A surface made largely of loops, rich in glycine and aspartate, poses an awkward chemical problem. It offers few large greasy side chains to bury, and its exposed backbone and carboxylates are already well served by water. Such is this site on a monooxygenase from Chloroflexota, and the binder facing it is an antibody Fv. All structures and binding outcomes here are predictions from modeled complexes, not measurements.

Target sequence, possibly one domain of the protein: MIAALVLFGNGDGMPQSDAVSRFETTAPNYRGRAGLHAKAYIYAEDGADLGGFYLWESREAAEAVYTDEWKAKAATLYGTPPDIRYFDVPVFIDNLSPTKEAR

Starting antibody: VH: EVQLQQSGAELVKPGASVKLSCKASGYTFTTGAIHWVKQRPGRGLEWIGRIITSSGSAKYNEKFKSKATLTVDKPSSTAYMQLSSLTSEDSAVYYCARNKTIGGKGEFYWGQGTTLTVSS VL: QAVVTQESALTTSPGETVTLTCRSSTGAVGLDYLANWVQEKPDHLFTGLIGGTTNRVPGVPARFSGSLIGNKAALTITGAQTEDEAIYFCALKGSNYIVFGGGTKLTVL

The two are predicted to dock like this:
């Protein structure tokens, strides 16, 4: 499992409500997507950045999405190019998907 | 009508500090960001940084991190840039600018500029 | 830090089409940068023309267009007019910074 932090610098000072409207236009692309365990759309508390935090099955699954075409579309949508940083996920705890016991 | 009214020309000595102002009117000041730009004769434009007016969060061009400090005063709808340890290289016209459309299509409203002269 | 390069000067005539270009020393416009174009007329009169590489600012004459040509931003003036004589700056917007080019002096004779 690998995490990706995708940030767009908010140099225009876009308010969170405008960012949410733009996020919602992209959300259908990620629902049920193979290789994506979770995505959180994020907006910095000081408004300095916006973007997404992704949990991918593999680096290969992430890179299949973060193509040059995707980056160009994202840059147009948010008004600045993305910055992408990857993190290995050696330990993962998921409290949002409760463990179902055999009962 | 959106306006950015900058403070008047400054004549200062080397080693001093100066605080330039940019008063905004005609829109809600706490929406968007204020950018600062330096222009020297014959040398084009340099981006100094920007400040998000709602939070006071500033980002700087690395070249200017030790030179410039950006702040805002929300009650007066005024952005400030302080320049420290002035030298002759700081003599320039300084502009404030604001994107017209938030997250937008690159429209800028520009202030009229403030001329700073650093002379002994 | 990237260096943004523009033609230093171009000359055109009324009614002609002229194209100004803008390139970064590092990275590519469209992938690593979005381009803004700004016009400076006498007495430090700045007017935004193009943002987001291709988007004409509302109120800017239709003869101005922004485009991507390879790794460069381009500003095209289709049917130049005498009032278009000015200095044109490119600003390349990276993730968290902006870099200006040196400006192109356009003369319309």
């Amino acid at each position: 499992m690998i995490a990706a932090l995708v940030l767009f610098g908010n140099g225009d000072g876009m308010p969170q409500s405008d960012a949410v409207s733009r996020f919602e236009t992209t959300a259908p692309n990620y629902r049920g997507r193979a290789g994506l365990h979770a995505k959180a759309y994020i907006y910095a508390e000081d408004g300095a950045d916006l973007g997404g935090f992704y949990l991918w099955e593999s680096r290969e699954a992430a890179e299949a999405v973060y193509t040059d075409e995707w980056k160009a579309k994202a840059a147009t949508l948010y008004g600045t190019p993305p910055d992408i940083r990857y993190f290995d996920v050696p330990v993962f705890i998921d409290n949002l998907s409760p463990t179902k016991e055999a009962r | 009508e959106v306006q950015l009214q900058q403070s008047g020309a400054e004549l200062v000595k080397p080693g001093a500090s100066v605080k330039l102002s940019c008063k905004a009117s005609g829109y809600t000041f706490t929406t968007g960001a204020i950018h600062w730009v330096k222009q020297r004769p014959g040398r084009g434009l340099e981006w100094i940084g920007r400040i998000i007016t709602s939070s006071g969060s500033a980002k700087y061009n690395e070249k200017f991190k030790s030179k410039a400090t950006l702040t805002v005063d929300k009650p007066s709808s005024t952005a400030y840039m302080q320049l420290s340890s002035l030298t002759s290289e700081d003599s320039a016209v300084y502009y404030c600018a604001r994107n017209k459309t938030i997250g937008g299509k690159g429209e800028f409203y520009w202030g009229q500029g403030t001329t700073l002269t650093v002379s002994s | 830090q990237a260096v943004v390069t523009q033609e230093s000067a171009l000359t055109t005539s009324p009614g002609e089409t002229v194209t100004l270009t803008c390139r970064s020393s590092t990275g590519a416009v469209g992938l690593d940068y979005l381009a803004n174009w700004v016009q400076e007329k006498p007495d430090h009169l700045f007017t935004g023309l193009i943002g987001g590489t291709t988007n004409r600012v509302p109120g800017v004459p239709a003869r101005f267009s922004g485009s991507l040509i390879g790794n460069k931003a381009a500003l095209t003036i289709t049917g130049a007019q005498t009032e278009d004589e000015a200095i044109y700056f490119c600003a390349l917007k990276g993730s968290n910074y902006i870099v200006f080019g040196g400006g192109t002096k356009l003369t319309v004779l």

Numbering is sequential along each chain. At the start, heavy-chain CDR-H2 lies against the target's Asp46–Ala48 loop, while CDR-H3 reaches target Asp12, Met14, Pro15 and Arg22. Light-chain CDR-L1 rests on target Asp68, Ala75 and Gly79, and CDR-L3 bonds to target Gly9, Asp12, Gly79 and Thr80. Each variant is built on the running best and compared with it.

The predicted outcome of heavy-chain I52V is a large loss of binding. Ile52, in CDR-H2, sits against target Gly47 and Ala48. Valine is just one carbon shorter and may fail to reach these small residues, but the variant cannot be placed reliably enough to tell. The starting design stays.

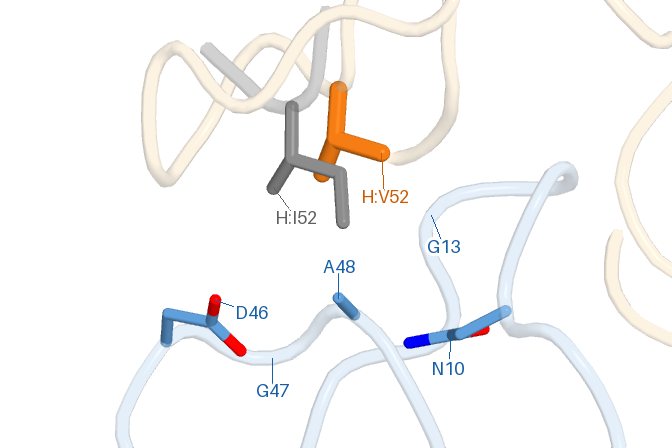
Heavy-chain I52V near target Gly47 and Ala48, with the old side chain gray, the new one orange and target residues blue. These views use one predicted model apiece and draw its polar contacts as dashes; the discussion ignores those that don't recur across predictions.

If heavy-chain T101F is made, the binder is predicted to bind better. Thr101, in CDR-H3, has no lasting contact, whereas phenylalanine lies against target Asp12 and Met14. The ring probably helps by covering nonpolar surface beyond threonine's reach. Heavy-chain Asn99 and Ile102 lose some packing, while light-chain Ser95 gains a hydrogen bond to the target's Pro81 backbone. This variant becomes the running best.

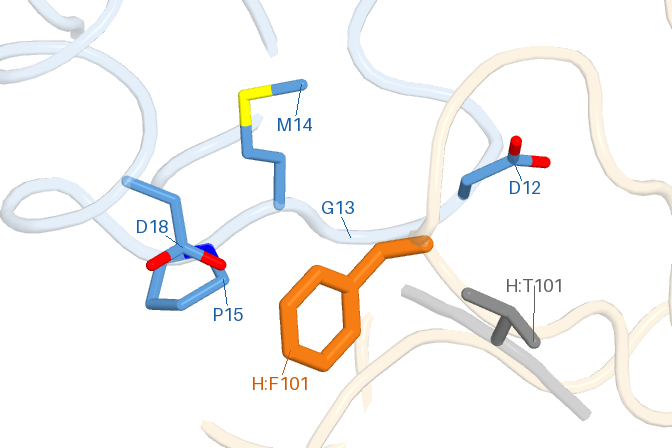
Heavy-chain T101F near target Asp12 and Met14, with the earlier binder overlaid on the new pose.

The variant with heavy-chain G32D and light-chain L34R and S95T shows sharply reduced predicted binding. Beforehand, Gly32 skirts target Asp12 and Gly13, Leu34 covers target Ala75 and Gly79, and Ser95 bonds to target Gly9, Thr80 and Pro81. An acid beside an aspartate, or a charge on a nonpolar patch, could be costly, but no trustworthy complex emerges to separate the causes.

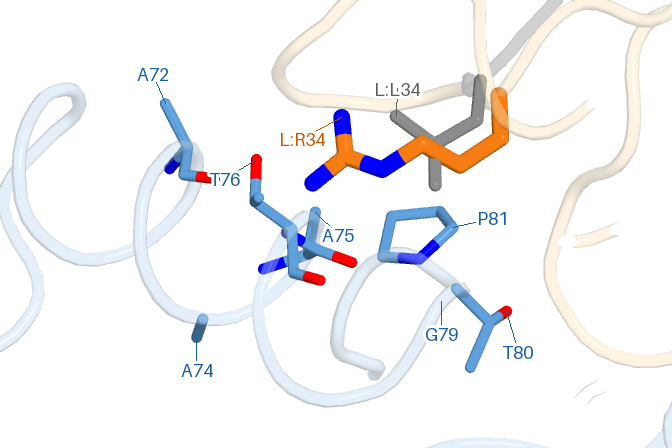
Light-chain L34R near target Ala75 and Gly79, overlaid on the earlier design's pose.

The outcome of heavy-chain S57H with light-chain L34E and N96H is a large predicted loss. His57 touches target Asp46 and Ala48 but lacks serine's hydrogen bond to Asp46. Glu34 all but leaves the patch that leucine covers, and His96, like asparagine, stays at the fringe. A carboxylate plausibly suits that patch poorly, although its share of the loss is unknown.

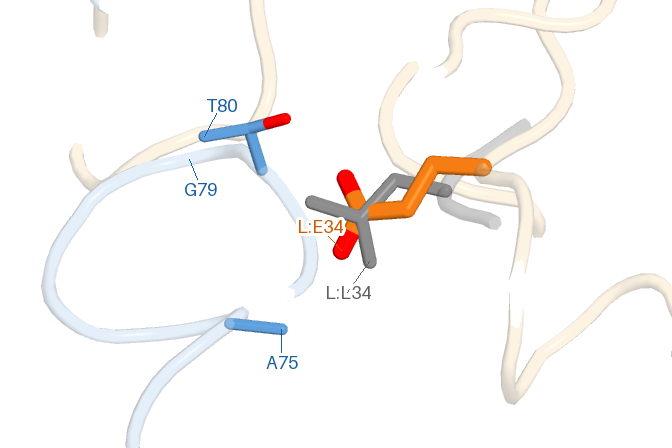
Light-chain L34E beside target Ala75, Gly79 and Thr80.

If heavy-chain S55N and light-chain D32F and G94Q are made, the binder is expected to bind far worse. Asn55 keeps the hydrogen bond to the target's Asp46 backbone but loses the close fit, and Phe32 only brushes target Pro81, as aspartate does. Gln94 loses glycine's backbone bond to target Thr80. Neighboring light-chain Lys93 and Ser95 also lose bonds, suggesting that CDR-L3 is disturbed despite new contacts from Asn96.

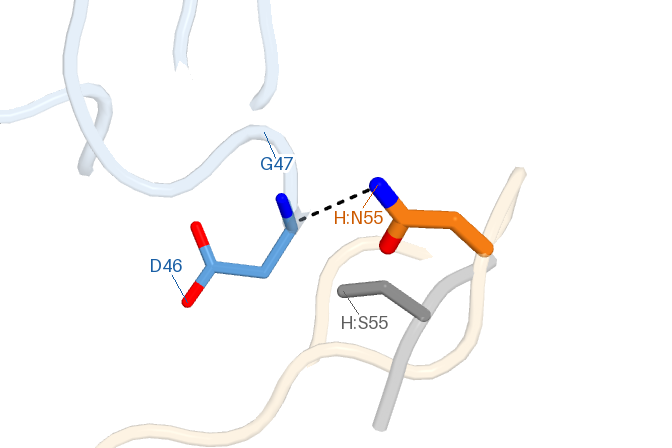
Heavy-chain S55N beside target Asp46 and Gly47.

The variant with heavy-chain S57A and G103D and light-chain K93R shows improved predicted binding. Ala57 gives up a hydrogen bond but stays against target Asp46. Asp103 forms a salt bridge with target Arg22, which glycine by now only grazes. Arg93 keeps lysine's salt bridge to target Asp12 and its bond to the Gly79 backbone, and also lies against Gly11 and Thr80. Heavy-chain Arg50 gains a bond to the target's Ala48 backbone. Charge pairing and arginine's broad, flat tip are plausible contributors, though no mutation is isolated. All three carry forward in the new running best.

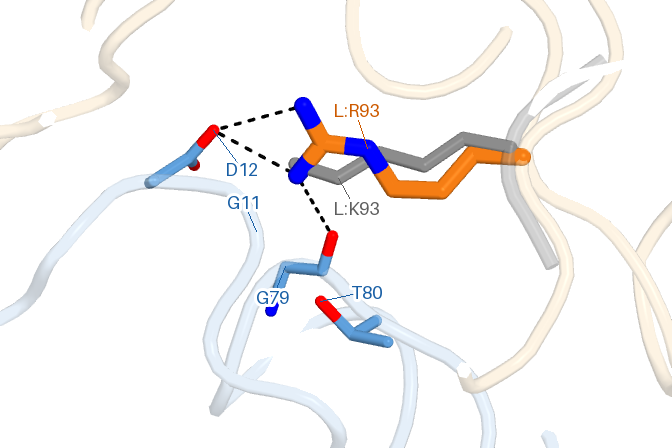
Light-chain K93R among target Gly11, Asp12, Gly79 and Thr80.

The computed outcome of heavy-chain R50S and N99R with light-chain Y33H is a large loss of binding. Arg50 bonds to the backbone of target Gly9 and Ala48, and the short serine reaches neither. Arg99 gains a salt bridge to target Asp12, while His33 remains as peripheral as tyrosine. Light-chain Ser95 also loses its bond to target Gly9. The new ion pair apparently cannot offset the rest.

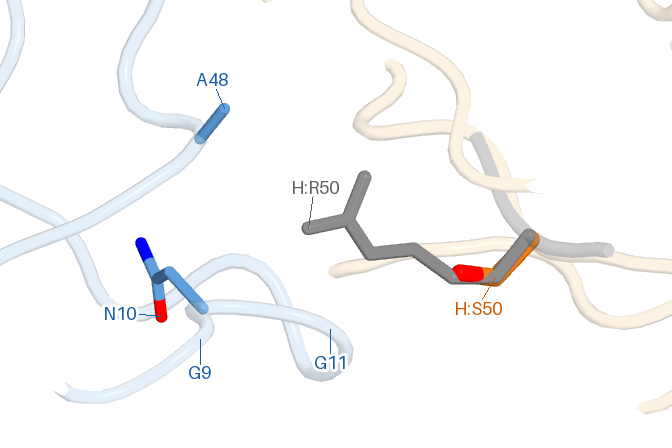
Heavy-chain R50S near target Gly9, Gly11 and Ala48.

If heavy-chain G32P is made, the binder is predicted to bind worse. Either residue only skims target Asp12 and Gly13. Neighboring Ala33 gains a backbone bond to target Asp12, but heavy-chain Ile52 loses the contact it now has with target Gly13. Proline's rigid ring may reshape CDR-H1 unfavorably.

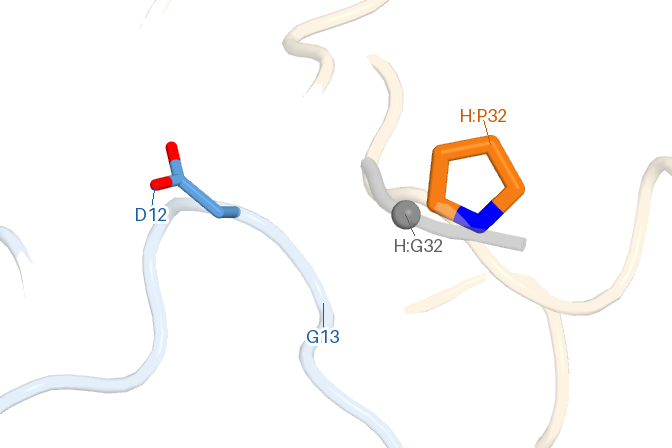
Heavy-chain G32P next to target Asp12 and Gly13.

The heavy-chain S54Y variant shows reduced binding in the model. Ser54, in CDR-H2, does not engage the target, and tyrosine merely grazes target Tyr43, Asp46 and Gly47. Meanwhile heavy-chain Arg50 loses its bond to target Ala48, and light-chain Arg93 slips off target Thr80. The ring seems to add bulk without finding a surface to cover.

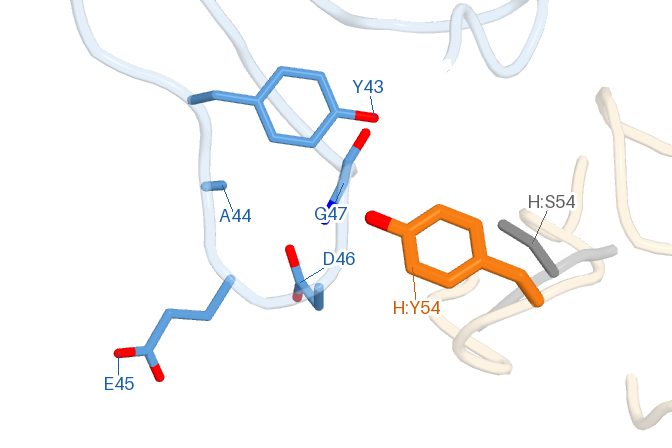
Heavy-chain S54Y near target Tyr43, Asp46 and Gly47.

The predicted outcome of heavy-chain K100S is a loss of binding. Both side chains are marginal to target Asp12, yet the same Arg50 and Arg93 contacts disappear. Lysine may support the shape of CDR-H3 or attract the acidic site from a distance; its own contacts do not explain the result.

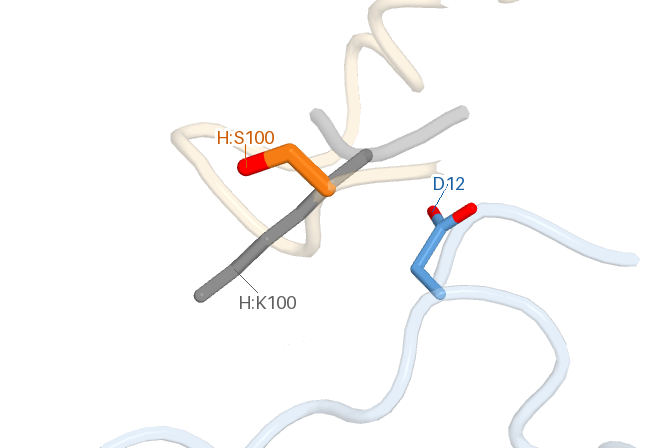
Heavy-chain K100S with target Asp12.

If heavy-chain S54Y, S55T and I102T are made together, the binder is expected to bind worse. Tyr54 finds no stable partner, Thr55 preserves serine's contacts with target Asp46, and Thr102 only approaches target Arg22. Heavy-chain Arg50 again lets go of target Ala48. Since S54Y is unfavorable alone, this says little against Thr55.

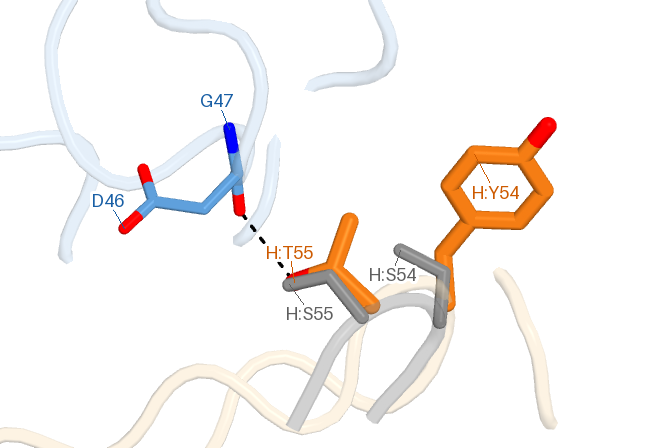
Heavy-chain S55T and S54Y beside target Asp46 and Gly47.

The variant with heavy-chain I102N and light-chain G94T and S95P shows greatly reduced predicted binding. Asn102 hardly meets the target, and Thr94 makes a backbone bond to target Thr80. Pro95 rests on target Pro81 and Asp83 but forfeits serine's bonds to the backbone of Leu7, Gly9 and Pro81. Proline has neither an amide hydrogen nor a hydroxyl to donate, which makes it a likely contributor. Heavy-chain Lys59 also loses its salt bridge to target Asp49.

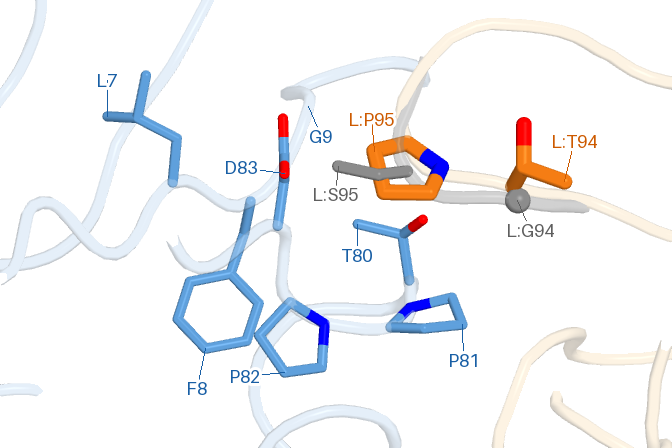
Light-chain S95P and G94T near target Leu7, Gly9, Thr80, Pro81 and Asp83.

The modeled outcome of heavy-chain R50M with light-chain L34Y and N96H is a loss of binding. Met50 touches target Gly11, but its side chain cannot replace arginine's hydrogen bonds. Tyr34 keeps leucine's contacts and extends to target Thr76, while His96 bonds to target Asp83. Heavy-chain Asp103, however, parts from target Arg22. The lost polar links may outweigh the additions.

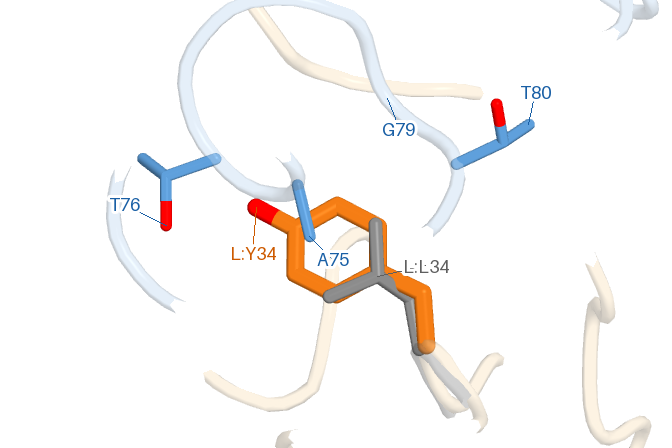
Light-chain L34Y against target Ala75, Thr76 and Gly79.

If heavy-chain I102T is made alone, the binder is predicted to bind worse. Neither residue holds a contact with the target, but adjacent Asp103 loses its salt bridge to target Arg22. Isoleucine may therefore help by positioning CDR-H3.

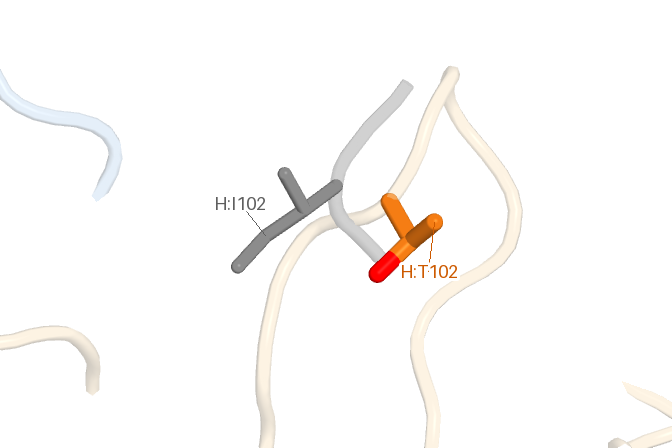
Heavy-chain I102T, with no target residue near enough to be drawn.

The heavy-chain N99F variant shows reduced predicted binding. Asn99 lies at the edge of target Gly11 and Asp12, and phenylalanine only skims Asp12. The contacts offer no clear explanation, though a ring may be a poor neighbor for that carboxylate.

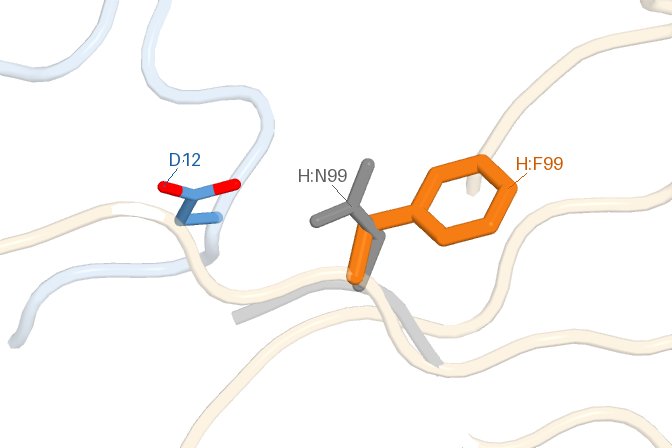
Heavy-chain N99F beside target Asp12.

The predicted outcome of heavy-chain I52E and K59V with light-chain G30Y is a large loss of binding. The mutations put an acid where Ile52 meets target Gly13, remove the charge that pairs with target Asp49, and add bulk near target Ala72. Both heavy-chain changes make the binder more negative against an acidic site, but with no dependable model of the complex, this explanation is tentative.

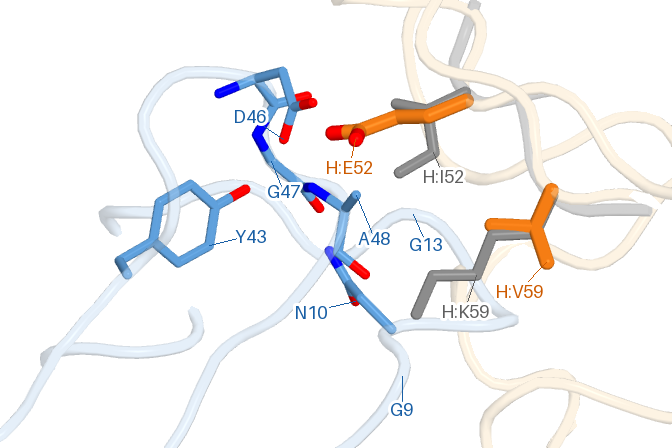
Heavy-chain I52E and K59V near target Gly13 and Asp46–Ala48, overlaid on the earlier design's pose.

If light-chain S95N is made, the binder is expected to bind about equally well. Asparagine keeps serine's bonds to target Leu7, Gly9 and Pro81 and adds a backbone bond to Thr80. Elsewhere, gains and losses seem to balance: heavy-chain Gly32 bonds to target Gly13, while heavy-chain Arg50 and Lys59 and light-chain Arg93 give up contacts. Serine is retained.

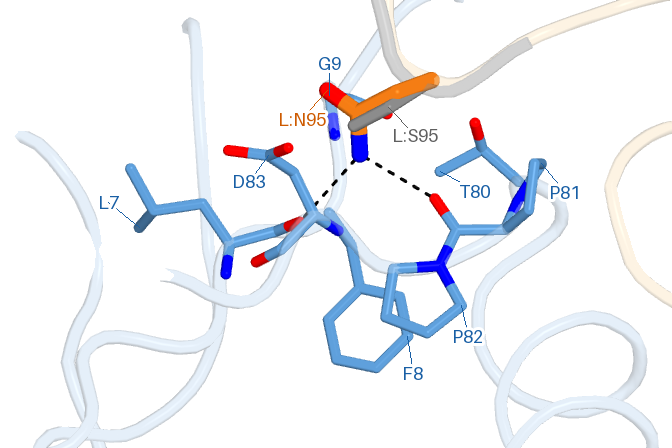
Light-chain S95N near target Leu7, Gly9, Thr80 and Pro81.

The best design overall carries heavy-chain S57A, T101F and G103D with light-chain K93R. It is predicted to bind far better than the start, through a confidently modeled interface.

Final antibody: VH: EVQLQQSGAELVKPGASVKLSCKASGYTFTTGAIHWVKQRPGRGLEWIGRIITSSGAAKYNEKFKSKATLTVDKPSSTAYMQLSSLTSEDSAVYYCARNKFIDGKGEFYWGQGTTLTVSS VL: QAVVTQESALTTSPGETVTLTCRSSTGAVGLDYLANWVQEKPDHLFTGLIGGTTNRVPGVPARFSGSLIGNKAALTITGAQTEDEAIYFCALRGSNYIVFGGGTKLTVL

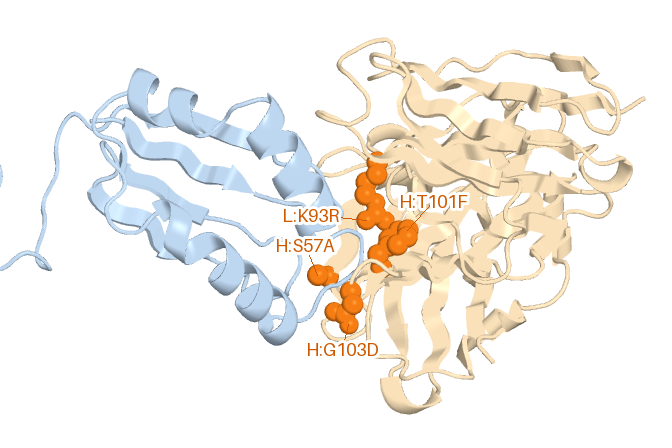
The final complex, with the target pale blue, the binder pale orange and side chains that differ from the start as orange spheres.

For this target, the predictions favor matched charges and hydrogen bonds to exposed backbone. Light-chain Arg93 and heavy-chain Lys59 pair with target Asp12 and Asp49, and heavy-chain Asp103 with target Arg22. Heavy-chain His35, Arg50 and Ser55 bond to the target's backbone, as does light-chain position 95, where a small polar donor, serine or asparagine, serves.

The favored nonpolar residues are heavy-chain Ile52 against target Gly13, heavy-chain Ala57 against target Asp46, and light-chain Leu31 and Leu34 on the target's helical side. Phenylalanine is preferred at heavy-chain 101, although its steady contact in the final model is a backbone bond to target Asp12.

Single mutations argue against shortening heavy-chain Ile52, against proline at heavy-chain 32, and against aromatic rings at heavy-chain 54 and 99. They also favor keeping heavy-chain Lys100 and Ile102, despite how little these touch the target. Less certainly, since the evidence comes from combined mutations, the predictions discourage replacing heavy-chain Arg50, putting a charge at light-chain 34, or placing proline at light-chain 95.